The target is an SRPBCC family protein from Alteromonadaceae.

Target sequence: MTVKVKIDLHREFIVAADIDTVFSLLSNVPASAAYFPKVHKLTPLSDNAFRWVMEKVALGIYSIETSYACQYISDTDAKTIVWVPIEGEGNATVSGKWTLTKFAAGTKVLFETQAELILPVSGLLQLAISPLVKIEFTGLVDTYLNNLQDLWA

Starting minibinder sequence: SSAAIFRERMRILRELLAQIRANADAGDGNDRELIELAENVLAVARQGVRQTGLSPAQRAAYIRLISELIALIRRLERQQQRRARRRGGRGR

All structures and changes in binding described here are computed predictions, and none has been confirmed by measurement.

What happens when binder Gln47, in the second helix, is swapped to Leu?

Result: The variant ranks worse than the starting design, which serves as the reference until a variant outranks it. Gln47 has no consistent contact with the target, and the leucine variant cannot be placed reliably, so contacts do not explain the loss.

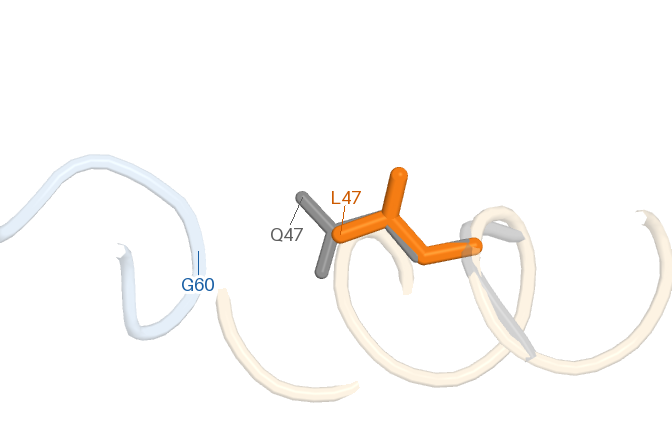
Gln47 to Leu is overlaid on the earlier design's pose, with the old side chain in gray, the new one in orange and target Gly60 in blue. The close-ups each come from a single predicted structure, whose polar contacts are dashed; a bond that most other predictions lack is treated as absent in the text.

How does Leu13 to Tyr fare in the binder's first helix?

Result: It ranks worse. Leu13 rests against target Ile135, pairing two aliphatic side chains. The variant's binding geometry is uncertain, but a larger ring with a polar hydroxyl may fit this hydrophobic spot poorly.

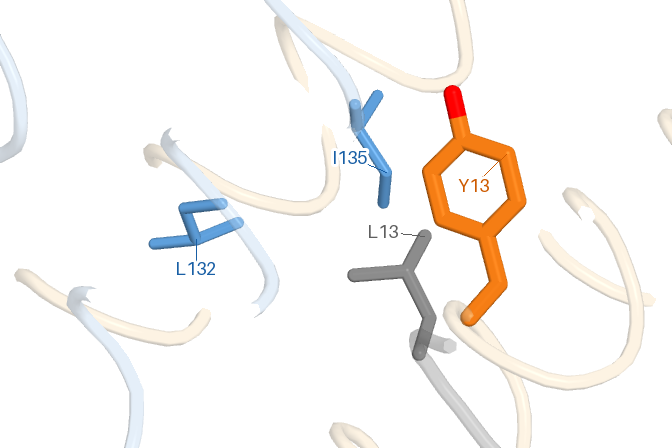
Leu13 to Tyr is shown with target Leu132 and Ile135.

What does Glu33 to Phe do in the binder's second helix?

Result: This swap also ranks worse. Glu33 lies against target Leu124, which might seem a natural partner for phenylalanine, yet the variant yields no dependable model of the complex. A hydrophobic neighbor is apparently not enough to make an aromatic ring suitable.

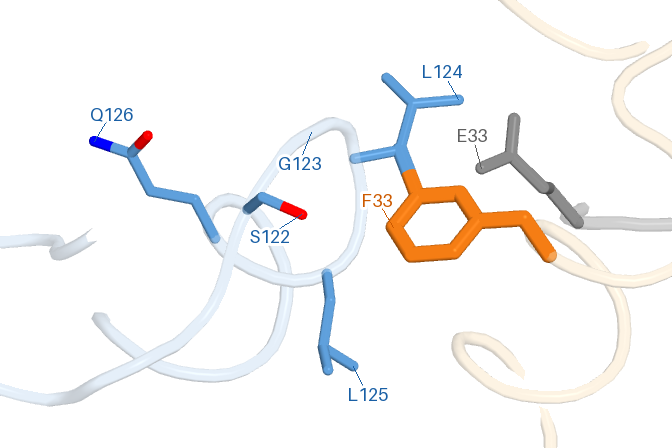
Glu33 to Phe appears beside the target stretch from Ser122 to Gln126.

And if the charge is reversed, with Glu33 to Lys?

Result: The ranking is worse, leaving the starting design as the reference. Lysine could in principle lay its carbon chain against target Leu124 as glutamate does, but its placement is unresolved. Glutamate's particular combination of shape and charge may matter.

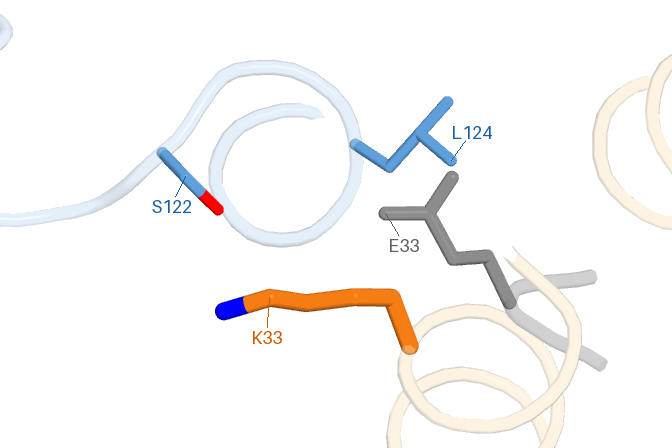
Glu33 to Lys is drawn with target Ser122 and Leu124.

How does the binder respond to Ile12 to Thr in its first helix?

Result: The variant ranks better and becomes the reference. Threonine touches the same target residues as isoleucine, Pro131 and Ile135, so the contacts give no clear reason for the gain. Both side chains branch close to the backbone, and the smaller, more polar one may sit more comfortably against this target helix.

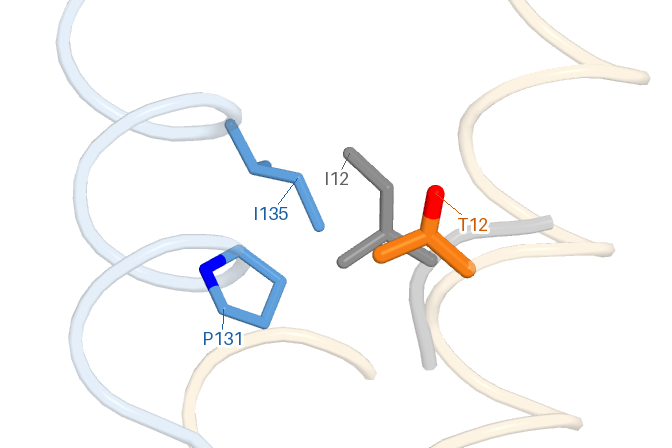
Ile12 to Thr is shown with target Pro131 and Ile135.

With Thr12 in place, what comes of Gln47 to Arg?

Result: It ranks better, and Arg47 joins Thr12 in the reference. Where glutamine only grazes target Glu136, arginine lies against it, forms a salt bridge with it and donates a hydrogen bond to the backbone of target Ala58. Its long reach and positive tip probably account for the improvement.

Nearby, binder Asn40, Val41 and Ala43 gain contacts with target Leu125, Leu132 and Leu59, respectively. Binder Thr12 loses touch with target Pro131, and Asn40 gives up a hydrogen bond to the backbone of target Gly60.

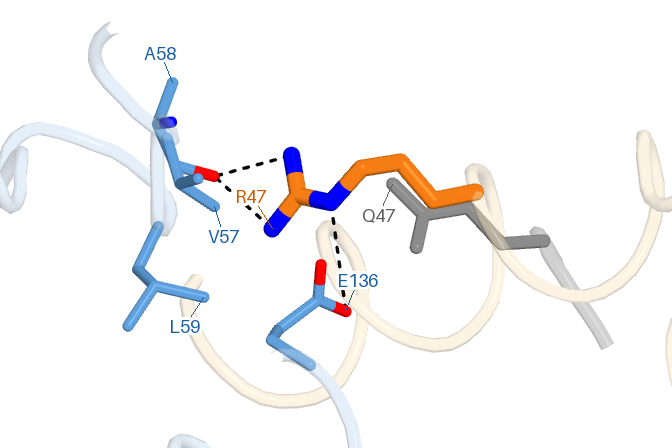
Gln47 to Arg appears with target Val57, Ala58, Leu59 and Glu136.

What is the effect of Arg9 to Tyr in the binder's first helix?

Result: The variant ranks far worse. In the reference, Arg9 forms a salt bridge with target Asp142, hydrogen bonds to Thr138 and leans on Ile135, although it also sits near the target's positive Arg11. The tyrosine variant has no trustworthy placement, but a neutral ring cannot supply the salt bridge, a likely part of the cost.

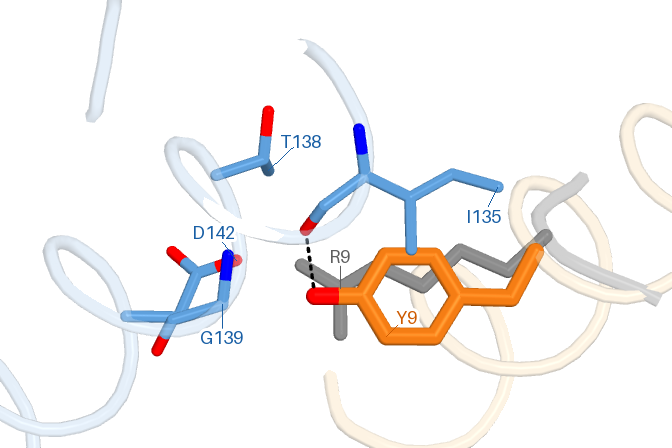
Arg9 to Tyr is drawn with target Ile135, Thr138, Gly139 and Asp142.

What about Arg9 to Phe?

Result: This too ranks far worse, so Arg9 stays. How the variant would sit on the target is unclear. Phenylalanine might cover target Ile135, but it has neither a charge for Asp142 nor a hydrogen-bonding group for Thr138, suggesting that hydrophobic bulk cannot replace arginine's polar interactions.

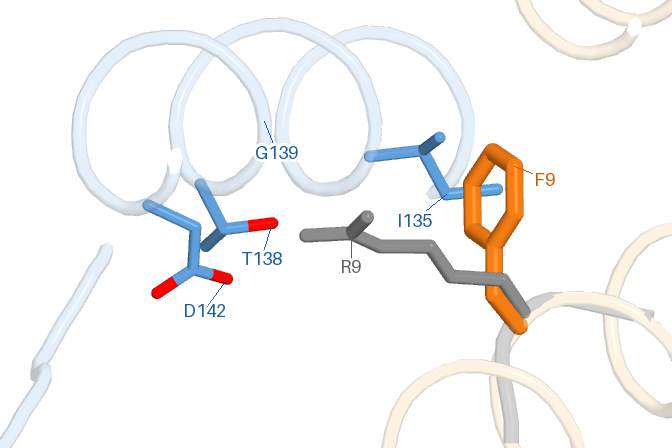
Arg9 to Phe is overlaid on the earlier design's pose, with target Ile135, Thr138, Gly139 and Asp142.

Where does Leu16 to Glu, farther along the binder's first helix, rank?

Result: It ranks worse than the reference. Leu16 meets a nonpolar patch formed by target Ala128, Pro131 and Leu132. Glutamate keeps Ala128 and Leu132 but loses Pro131, and probably pays a price for bringing a charge against that surface. Binder Asn40 also shifts, trading its contact with target Leu125 for a hydrogen bond to the Gly60 backbone.

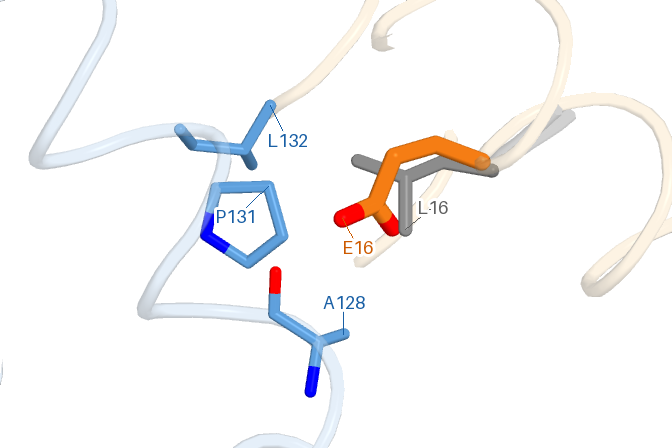
Leu16 to Glu is shown with target Ala128, Pro131 and Leu132.

What follows from Glu36 to Asn in the binder's second helix?

Result: The variant ranks far better and becomes the reference, now carrying Thr12, Asn36 and Arg47. Glu36 presses against Ile61 in a target loop, whereas the shorter, neutral asparagine only brushes it. Meanwhile, binder Asn40 gains a hydrogen bond to the backbone of target Leu59. Removing a charge from beside a hydrophobic residue may let the loop settle against the binder, so that less contact at one position allows a better fit nearby.

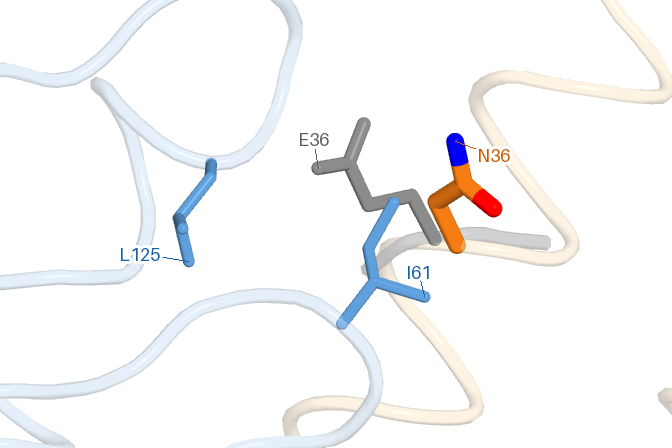
Glu36 to Asn appears with target Ile61 and Leu125.

How does Arg47 to Pro compare with this reference?

Result: It ranks far worse. Proline makes no lasting contact with the target, giving up both the salt bridge to Glu136 and the hydrogen bond to Ala58. Binder Asn40 and Ala43 also lose their links to target Leu59, though binder Leu16 gains a contact with target Pro131. Lacking a backbone amide hydrogen, proline may additionally distort the second helix.

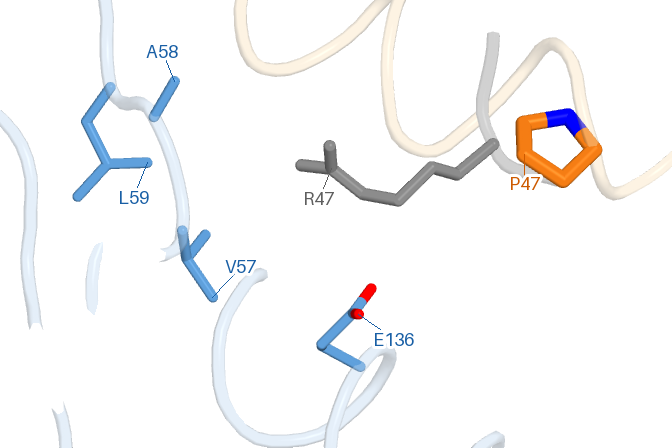
Arg47 to Pro is drawn with target Val57, Ala58, Leu59 and Glu136.

What happens with Arg9 to Gln, a polar but uncharged swap?

Result: The ranking is far worse. Glutamine still touches target Ile135 and removes the like-charge pairing with Arg11, but the Asp142 salt bridge and Thr138 hydrogen bond disappear. New contacts from binder Leu16, Asn36 and Leu37 do not compensate. Taken with the aromatic swaps, this suggests that arginine's polar interactions outweigh any repulsion from target Arg11.

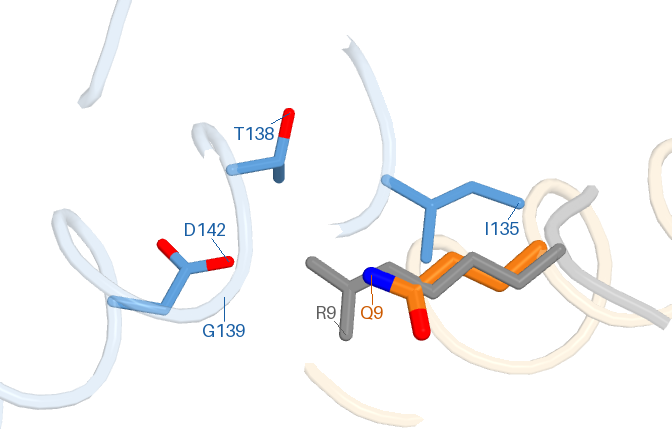
Arg9 to Gln is shown with target Ile135, Thr138, Gly139 and Asp142.

How does Ile5 to Gln fare near the beginning of the binder's first helix?

Result: This variant ranks far worse. Ile5 sits against Arg11 on a target strand, while glutamine only skims Arg11 and Asp142. Binder Leu16 and Leu37 gain contacts, and binder Arg9 is no longer close to target Arg11, yet these changes do not rescue the ranking. Isoleucine's nonpolar packing may help seat this end of the helix.

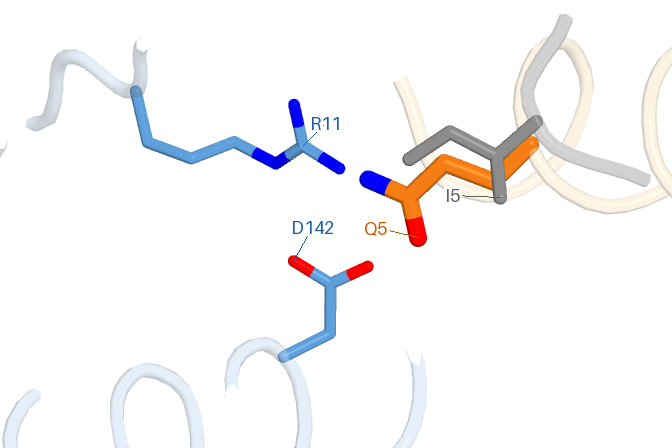
Ile5 to Gln appears with target Arg11 and Asp142.

What if binder Glu33 is swapped to Asp, keeping the charge on a shorter side chain?

Result: It ranks far worse. Aspartate still reaches target Leu124, but binder Leu37 loses its contact with that residue and binder Ala43 parts from target Leu59. The hydrogen bond from binder Asn40 moves along the target backbone from Leu59 to Gly60. Charge alone is evidently insufficient, and glutamate's extra length or greater tendency to form helices may keep this stretch aligned.

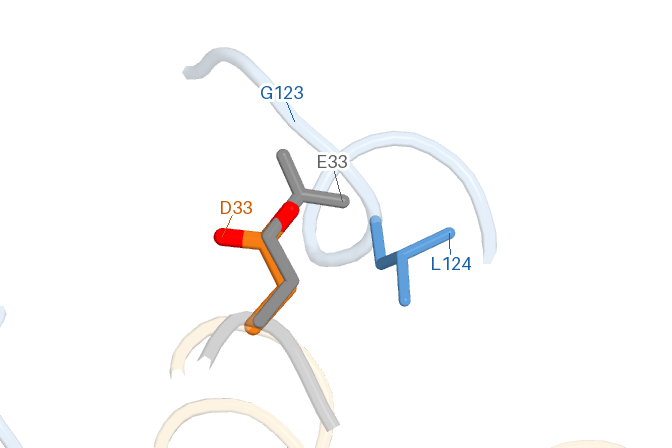
Glu33 to Asp is drawn with target Gly123 and Leu124.

What does Asn40 to Met do in the binder's second helix?

Result: The two designs rank about the same, and the reference keeps Asn40. Asparagine hydrogen bonds to the backbone of target Leu59 and touches Leu125. Methionine gives up that bond but nestles among target Leu59, Leu125 and Leu132, while binder Leu16 and Asn36 gain contacts with target Pro131 and Ile61, respectively. The added packing plausibly offsets the lost bond.

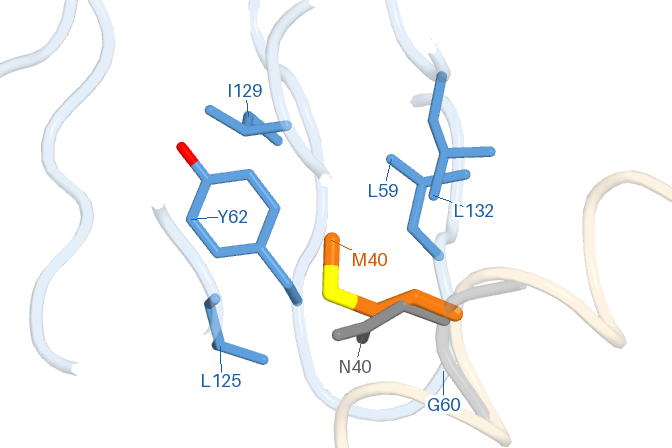
Asn40 to Met is shown with target Leu59, Gly60, Tyr62, Leu125, Ile129 and Leu132.

And how does the binder fare with Arg47 to Tyr?

Result: It ranks far worse, so Arg47 is retained. No reliable arrangement of the complex emerges. Tyrosine is large and can form hydrogen bonds, but it cannot make a salt bridge with target Glu136, and its rigid ring may be unable to reach the Ala58 backbone as arginine does.

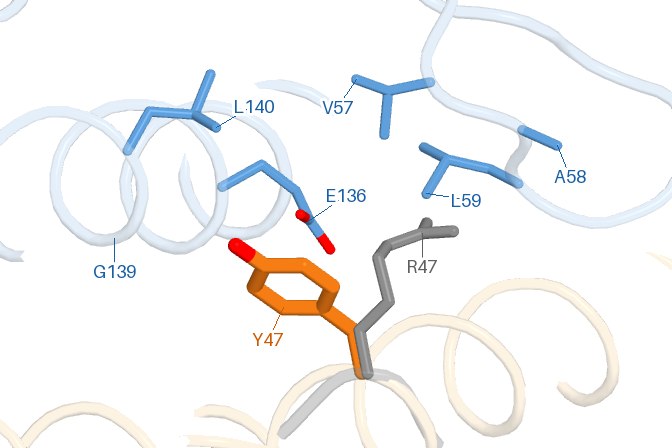
Arg47 to Tyr is overlaid on the earlier design's pose, with target residues including Ala58, Leu59, Glu136 and Leu140.

Which design ranks best overall?

The design combining Ile12 to Thr, Glu36 to Asn and Gln47 to Arg ranks far better than the start, and its interface is predicted with confidence.

Final sequence: SSAAIFRERMRTLRELLAQIRANADAGDGNDRELINLAENVLAVARRGVRQTGLSPAQRAAYIRLISELIALIRRLERQQQRRARRRGGRGR

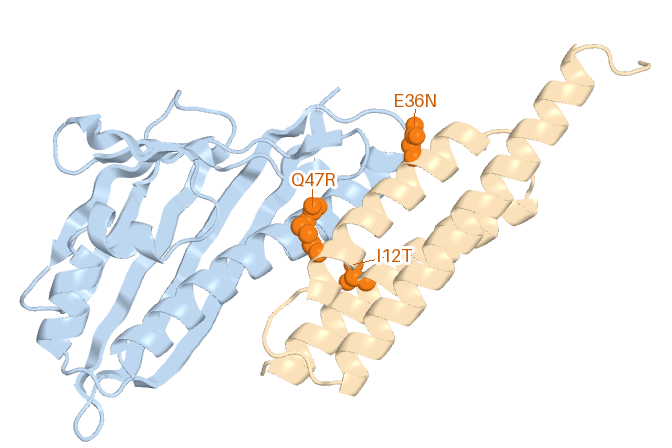
The whole final complex shows the target in pale blue and the binder in pale orange, with the changed side chains Thr12, Asn36 and Arg47 as orange spheres.

What does this target want from a binder?

The predictions favor two helices that cover a hydrophobic surface and pair arginines with the acidic residues beside it. Binder Arg9 engages target Asp142 and Thr138, while binder Arg47 engages target Glu136 and the Ala58 backbone. Every uncharged alternative compared with either arginine ranks worse.

Nonpolar side chains are favored at binder Ile5, Leu13 and Leu16, which meet target Arg11, Ile135 and the Ala128 and Leu132 patch, respectively. Binder Leu34, Leu37, Val41, Ala43 and Val44 extend the modelled packing, though no swap tests them. Small, neutral polar residues do well at binder positions 12 and 36, and glutamate is preferred at 33. Position 40 accepts either asparagine's hydrogen bond or methionine's packing.

For predicted binding, the choices to avoid on the binder are glutamate at 16 or 36, where it faces nonpolar target residues, glutamine at 5, tyrosine at 13, and phenylalanine, lysine or even the closely related aspartate at 33, along with the loss of either interface arginine.